# Mutating a minibinder against a Likavirus DUF7417 protein

The target is a DUF7417 domain-containing protein from Likavirus: MSKMGNLVVELIDYESGNLDDAETLDLFGRLVKSGFAWSLQGSYGRTAQALINEGWISETGEVLAIP

The starting design is an 88-residue minibinder: DEEEEEELSEEDKEFYEILEEYLDNIDEARAFLILIILRLGHKPAAGNPEAFRMIREIKYVIANSNDRDEIISFIVKSQKVLEELENQ

Backbone model:
Amino acid sequence: MSKMGNLVVELIDYESGNLDDAETLDLFGRLVKSGFAWSLQGSYGRTAQALINEGWISETGEVLAIP
Amino acid sequence: DEEEEEELSEEDKEFYEILEEYLDNIDEARAFLILIILRLGHKPAAGNPEAFRMIREIKYVIANSNDRDEIISFIVKSQKVLEELENQ
Repeated sequence: MSKMGNLVVELIDYESGNLDDAETLDLFGRLVKSGFAWSLQGSYGRTAQALINEGWISETGEVLAIP
Repeated sequence: DEEEEEELSEEDKEFYEILEEYLDNIDEARAFLILIILRLGHKPAAGNPEAFRMIREIKYVIANSNDRDEIISFIVKSQKVLEELENQ
């Protein structure tokens, strides 16, 4: 399964309400690292940017804090 | 209006190329369409007649198309509708 295919599967879980906070941070960190946060659609980019601005993930996608 | 190619912007063509490059197979493309259905079911798109129609079209494409490139083209089309509904 491709990198994008794996991210799509996990985004389905995210949209279904099936991810906890740590899994959500890991997902958005990986979206930032791949650049797909900015390529797939504006809402994911906005969410990723909010997480960066609040200090949960770095601008390069590293998870910085877990609740 | 200087141009008559209003269905696909340069941004939409770039998105198509990203999907074409990074989705390895038809099942991954179908999964992307499933993701779009879920998003159309969330506010603010949920309940809009256009969201319902797009969900029905997506389900038809998932069930009846065996052409990966056709499915990717439909991802681009449906994503555009989703984004428009999310920006209302």

All structures and binding effects here come from computation, with nothing measured.

The target site includes an N-terminal stretch (M1, S2, M4), a helical face running from V8, L11 and I12 to acidic E15, and a patch spanning F36 to R46. Each step mutates the incumbent, meaning the best design so far.

## Step 1: H42→K

One would expect H42→K to bind more tightly than the starting design. On binder helix 2, histidine touches target E15 and hydrogen-bonds to its side chain and backbone. Lysine keeps the packing and backbone bond and forms a salt bridge, so charge pairing probably explains the gain. K42 stays.

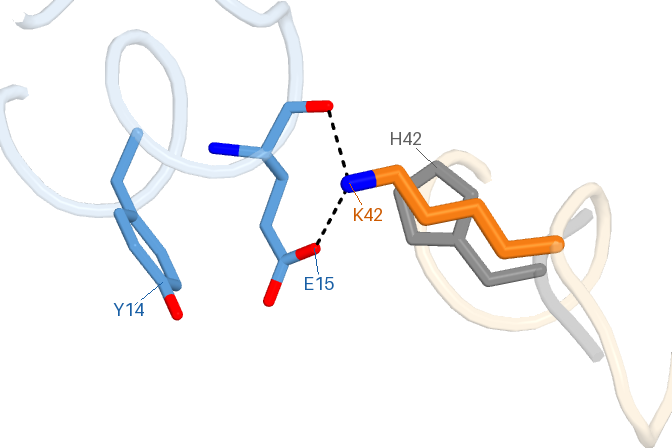
H42→K beside target Y14 and E15, with the old side chain gray, the new one orange and target residues blue. The close-ups each come from a single predicted structure, whose polar contacts are dashed; the text follows the consensus of the predictions, so the two can differ.

## Step 2: D24→E/A31→L

The model suggests that D24→E/A31→L raises affinity. Binder loop residue 24 rests against target S2 either way. On helix 2, alanine only grazes target V8 and I12, whereas leucine settles against I12. Added hydrophobic burial is a plausible cause, though neither mutation is tested alone. Both carry forward.

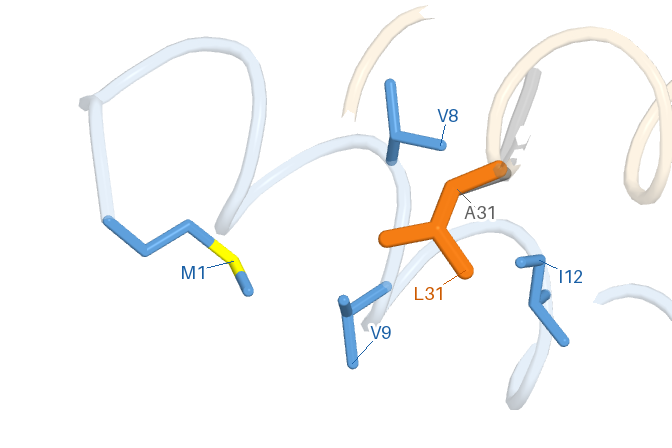
A31→L with target M1, V8, V9 and I12.

## Step 3: Y22→H/L82→V

Predicted binding goes up with Y22→H/L82→V. On binder helix 1, histidine keeps tyrosine's contacts with target M4 and F36 and its backbone bond to S2. Residue 82, on helix 4, has no lasting target contact in either form.

Elsewhere, binder Q79 and N87 gain hydrogen bonds to the target's Q41 backbone and R46, respectively, while binder E83 loses one to G42. These shifts don't single out a cause. Both mutations join the incumbent.

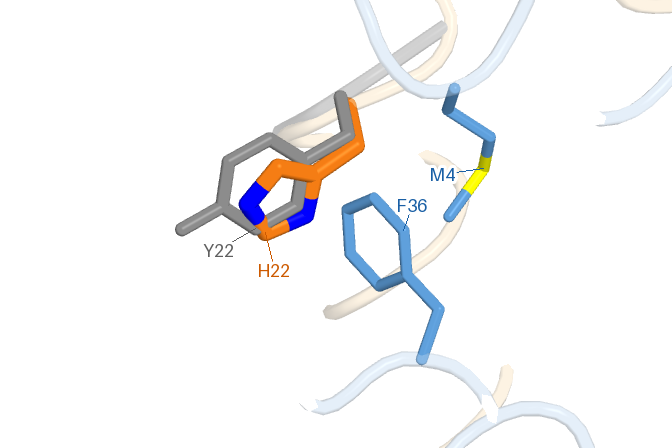
Y22→H with target M4 and F36.

## Step 4: E83→K

E83→K is expected to bind more weakly than the incumbent. This helix 4 glutamate touches target G42, hydrogen-bonds to the S43 backbone and pairs with R46. Lysine holds none of these contacts, and its positive charge may be repelled by the arginine. E83 stays.

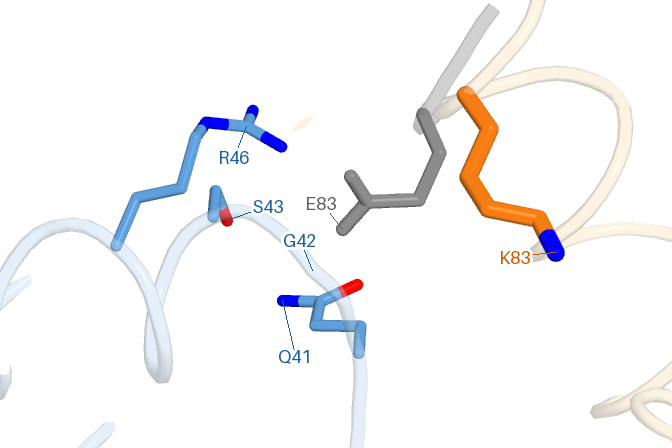
E83→K near target Q41, G42, S43 and R46.

## Step 5: L35→Y

The model puts affinity far lower with L35→Y. Leucine, on binder helix 2, lies against target L11, I12 and E15. Tyrosine keeps those neighbours and adds a hydrogen bond to target Y44, but binder F15 loses contact with target L40 and Q41. The larger ring may shift the surrounding fit at a cost the new bond cannot repay. The incumbent stands.

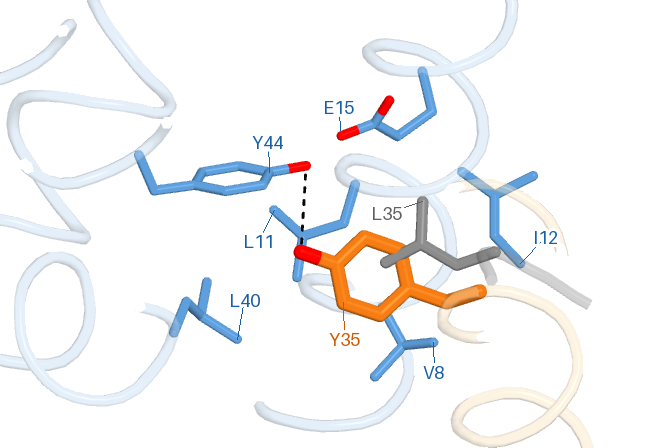
L35→Y among target V8, L11, I12, E15, L40 and Y44.

## Step 6: L35→M/R39→A

Computed binding goes down with L35→M/R39→A. Methionine keeps target L11 and I12, trading E15 for V8 and Y44. One turn along helix 2, arginine lies against target E15 and Y44 and hydrogen-bonds to S43, whereas alanine hardly reaches the target. Either the altered shape at 35 or the lost packing at 39 could be responsible. Neither mutation is kept.

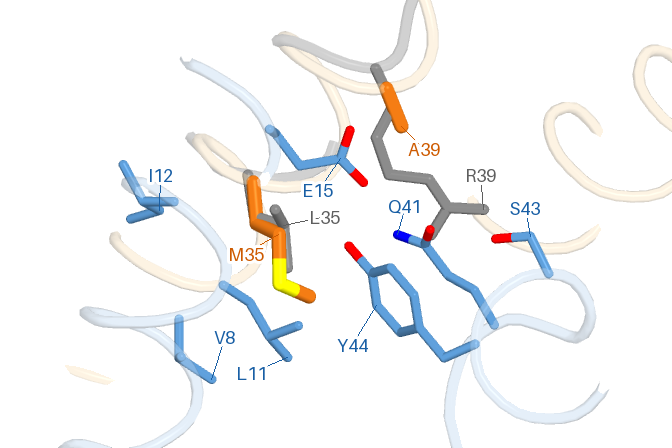
L35→M/R39→A with target residues including L11, I12, E15, S43 and Y44.

## Step 7: L23→A/E24→N

One would expect L23→A/E24→N to bind far more weakly. In the incumbent, these loop residues touch target M4 and S2, respectively. The variant cannot be placed reliably, so its contacts are unknown. Less hydrophobic cover for M4 could matter, but the two mutations' effects cannot be separated. Both are dropped.

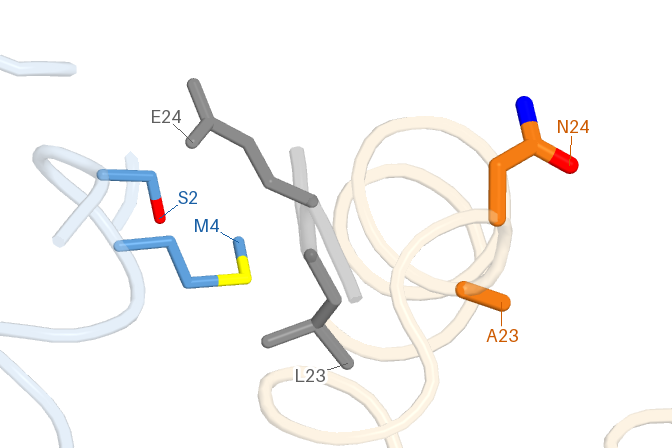
L23→A/E24→N overlaid on the incumbent's pose, beside target S2 and M4.

## Step 8: R39→V

The model suggests that R39→V leaves affinity higher than before. Valine keeps the contact with target E15 while giving up S43 and Y44. Among other shifts, binder L19 meets target M4 and binder K42 packs against E15.

A compact side chain may cover this spot without the cost of immobilizing a long arginine. Arginine is evidently dispensable in the model, though that doesn't tell us whether alanine suffices in step 6. V39 carries forward.

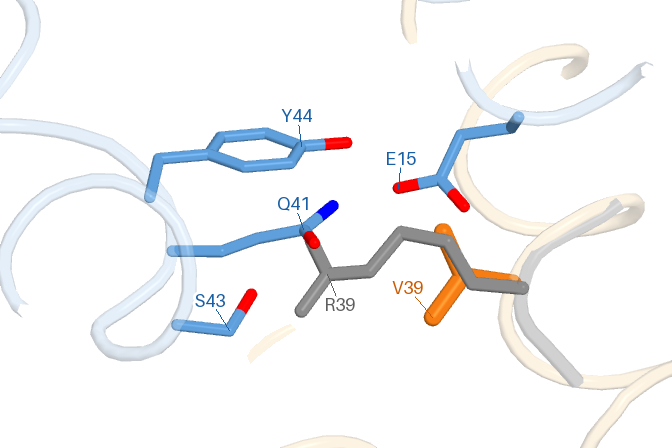
R39→V with target E15, Q41, S43 and Y44.

## Step 9: L35→Y

With V39 in place, predicted binding falls sharply with L35→Y. Tyrosine retains leucine's partners and hydrogen-bonds to target Q41 and Y44, but binder L19 loses target M4, and binder E28 loses M1 and the S2 backbone. Crowding by the former R39 therefore seems unlikely to explain tyrosine's cost. L35 stays.

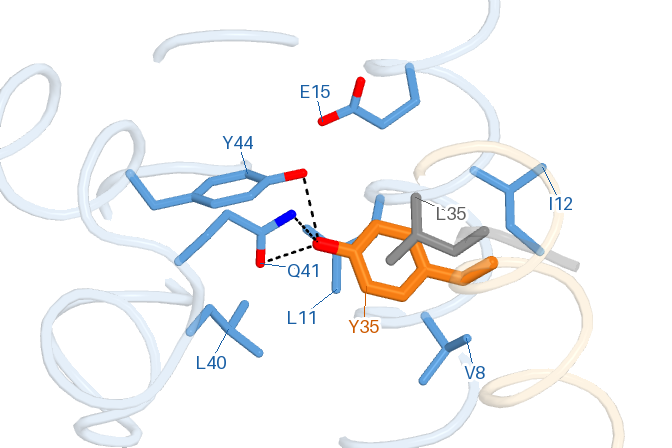
L35→Y with target residues including L11, I12, Q41 and Y44.

## Step 10: F32→E

F32→E is expected to bind far more weakly than the incumbent. The helix 2 phenylalanine spans target V8 and L40, linking two parts of the site. The variant has no dependable bound arrangement, plausibly because burying a charge between hydrophobic residues is costly. It is discarded.

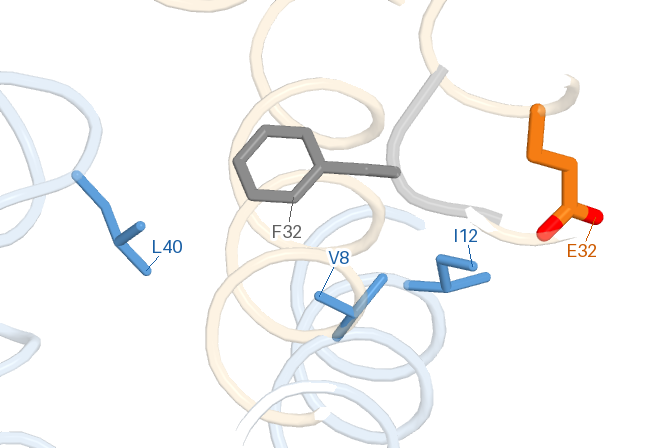
F32→E overlaid on the incumbent's pose, with target V8, I12 and L40.

## Step 11: I18→L/L35→Y

Modelled affinity is lower with I18→L/L35→Y. On binder helix 1, residue 18 keeps target F36 and adds G35. Tyrosine again bonds to target Q41 and Y44, while binder H22 and E28 each lose a hydrogen bond to target S2. A looser hold on the N-terminus may outweigh the additions. The incumbent stands.

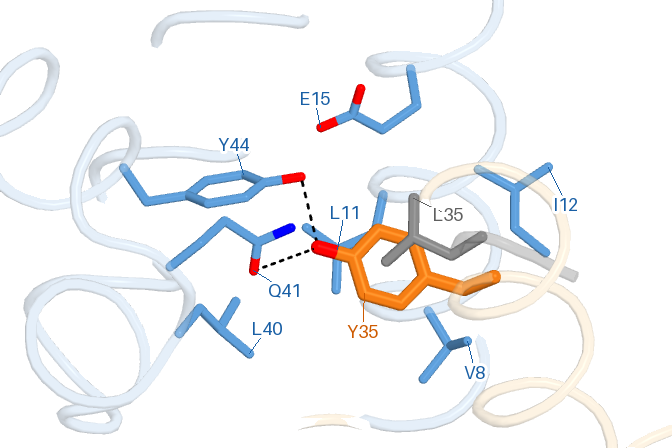
L35→Y beside target residues including E15, L40, Q41 and Y44.

## Step 12: F32→S

Computed binding drops steeply with F32→S. The ring that covers target V8 and L40 is gone, and the model finds no convincing placement. Serine is uncharged, so the loss of hydrophobic bulk is the simplest explanation for both this result and step 10. F32 stays.

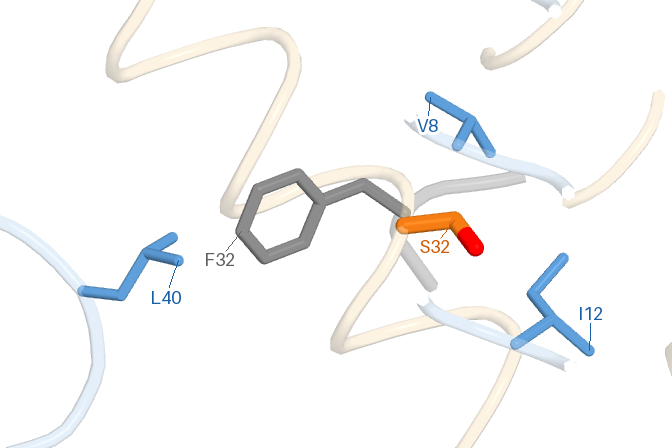
F32→S with target V8, I12 and L40.

## Step 13: E86→D

One would expect E86→D to bind far more weakly. On binder helix 4, E86 forms a salt bridge with target R46. Aspartate has the same charge but is one carbon shorter, so it may not reach. With no reliable structure for the variant, the size of the drop remains unexplained. E86 stays.

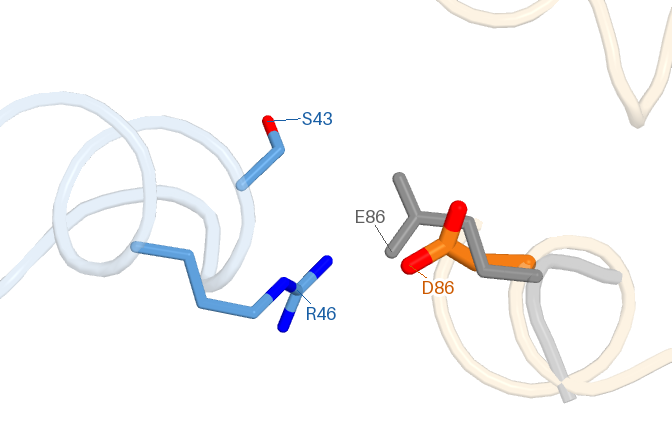
E86→D overlaid on the incumbent's pose, near target S43 and R46.

## Step 14: E28→D/L35→Y

The model suggests that E28→D/L35→Y lowers affinity. On binder helix 2, E28 touches target M1 and G5 and hydrogen-bonds to both the backbone and side chain of S2. The shorter aspartate keeps only the side-chain bond. Tyrosine bonds to target Q41 and Y44 but loses E15. Since L35→Y is costly alone, aspartate's share is unclear. Neither is kept.

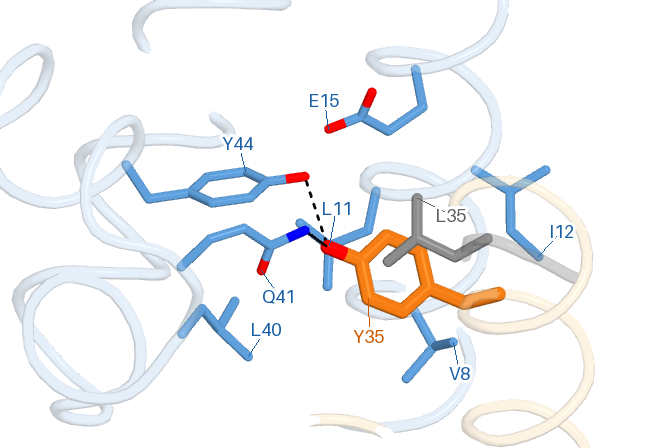
L35→Y amid target residues including L11, I12, E15, Q41 and Y44.

## Step 15: L35→Y/P49→K

Predicted binding goes far down with L35→Y/P49→K. Binder position 49, on helix 3, makes no stable target contact before or after. Tyrosine adds its bond to target Y44, while binder L19 and E28 lose packing against target M4 and M1, respectively. The result resembles L35→Y alone, and the pair is dropped.

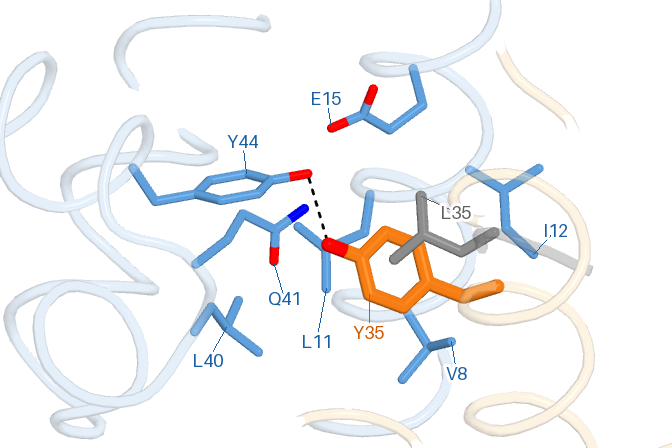
L35→Y with target residues including V8, L11, I12, E15 and Y44.

## Step 16: E28→R

E28→R is expected to bind far more weakly than the incumbent. Glutamate can accept hydrogen bonds from target S2, whereas arginine's side chain is a bulkier, positively charged donor. That mismatch is a likely cause, though the variant's position on the target is too uncertain to show it. E28 stays.

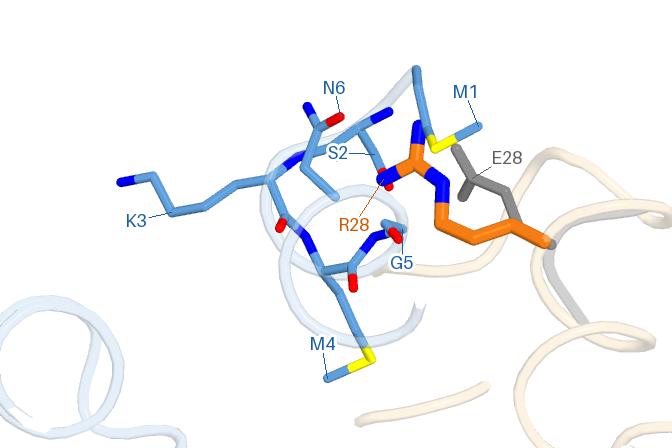
E28→R overlaid on the incumbent's pose, beside target M1 through N6.

## The final design and what the target wants

The best design comes from step 8 and carries Y22→H/D24→E/A31→L/R39→V/H42→K/L82→V: DEEEEEELSEEDKEFYEILEEHLENIDEARLFLILIILVLGKKPAAGNPEAFRMIREIKYVIANSNDRDEIISFIVKSQKVVEELENQ

Its interface is modelled with confidence, and it is predicted to bind far better than the starting design.

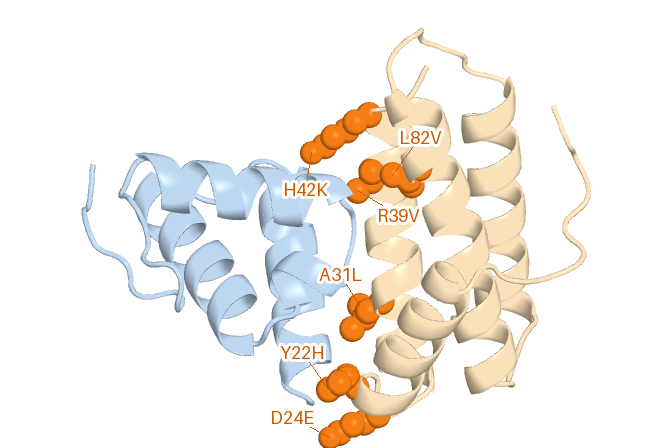
The final complex, with the target pale blue, the binder pale orange and side chains that differ from the start as orange spheres.

The predictions favor a hydrophobic centre on binder helix 2: a large nonpolar F32 across target V8 and L40, leucine at 35 against L11 and I12, and I34 and L38 alongside I12. Near target E15, they favor compact valine at binder position 39 and positive lysine at 42.

At the edges, they favor glutamates: binder E28 for target S2, and binder E83 and E86 for the stretch from target G42 to R46. Binder F15, I18, L19, H22 and L23 add cover over target M4, F36 and L40, though none is tested alone.

The changes to avoid, by these predictions, are small polar or acidic residues at binder position 32, tyrosine at 35 despite its extra hydrogen bonds, positive charges at 28 or 83, a shorter acid at 86, and trimming 23 and 24 together.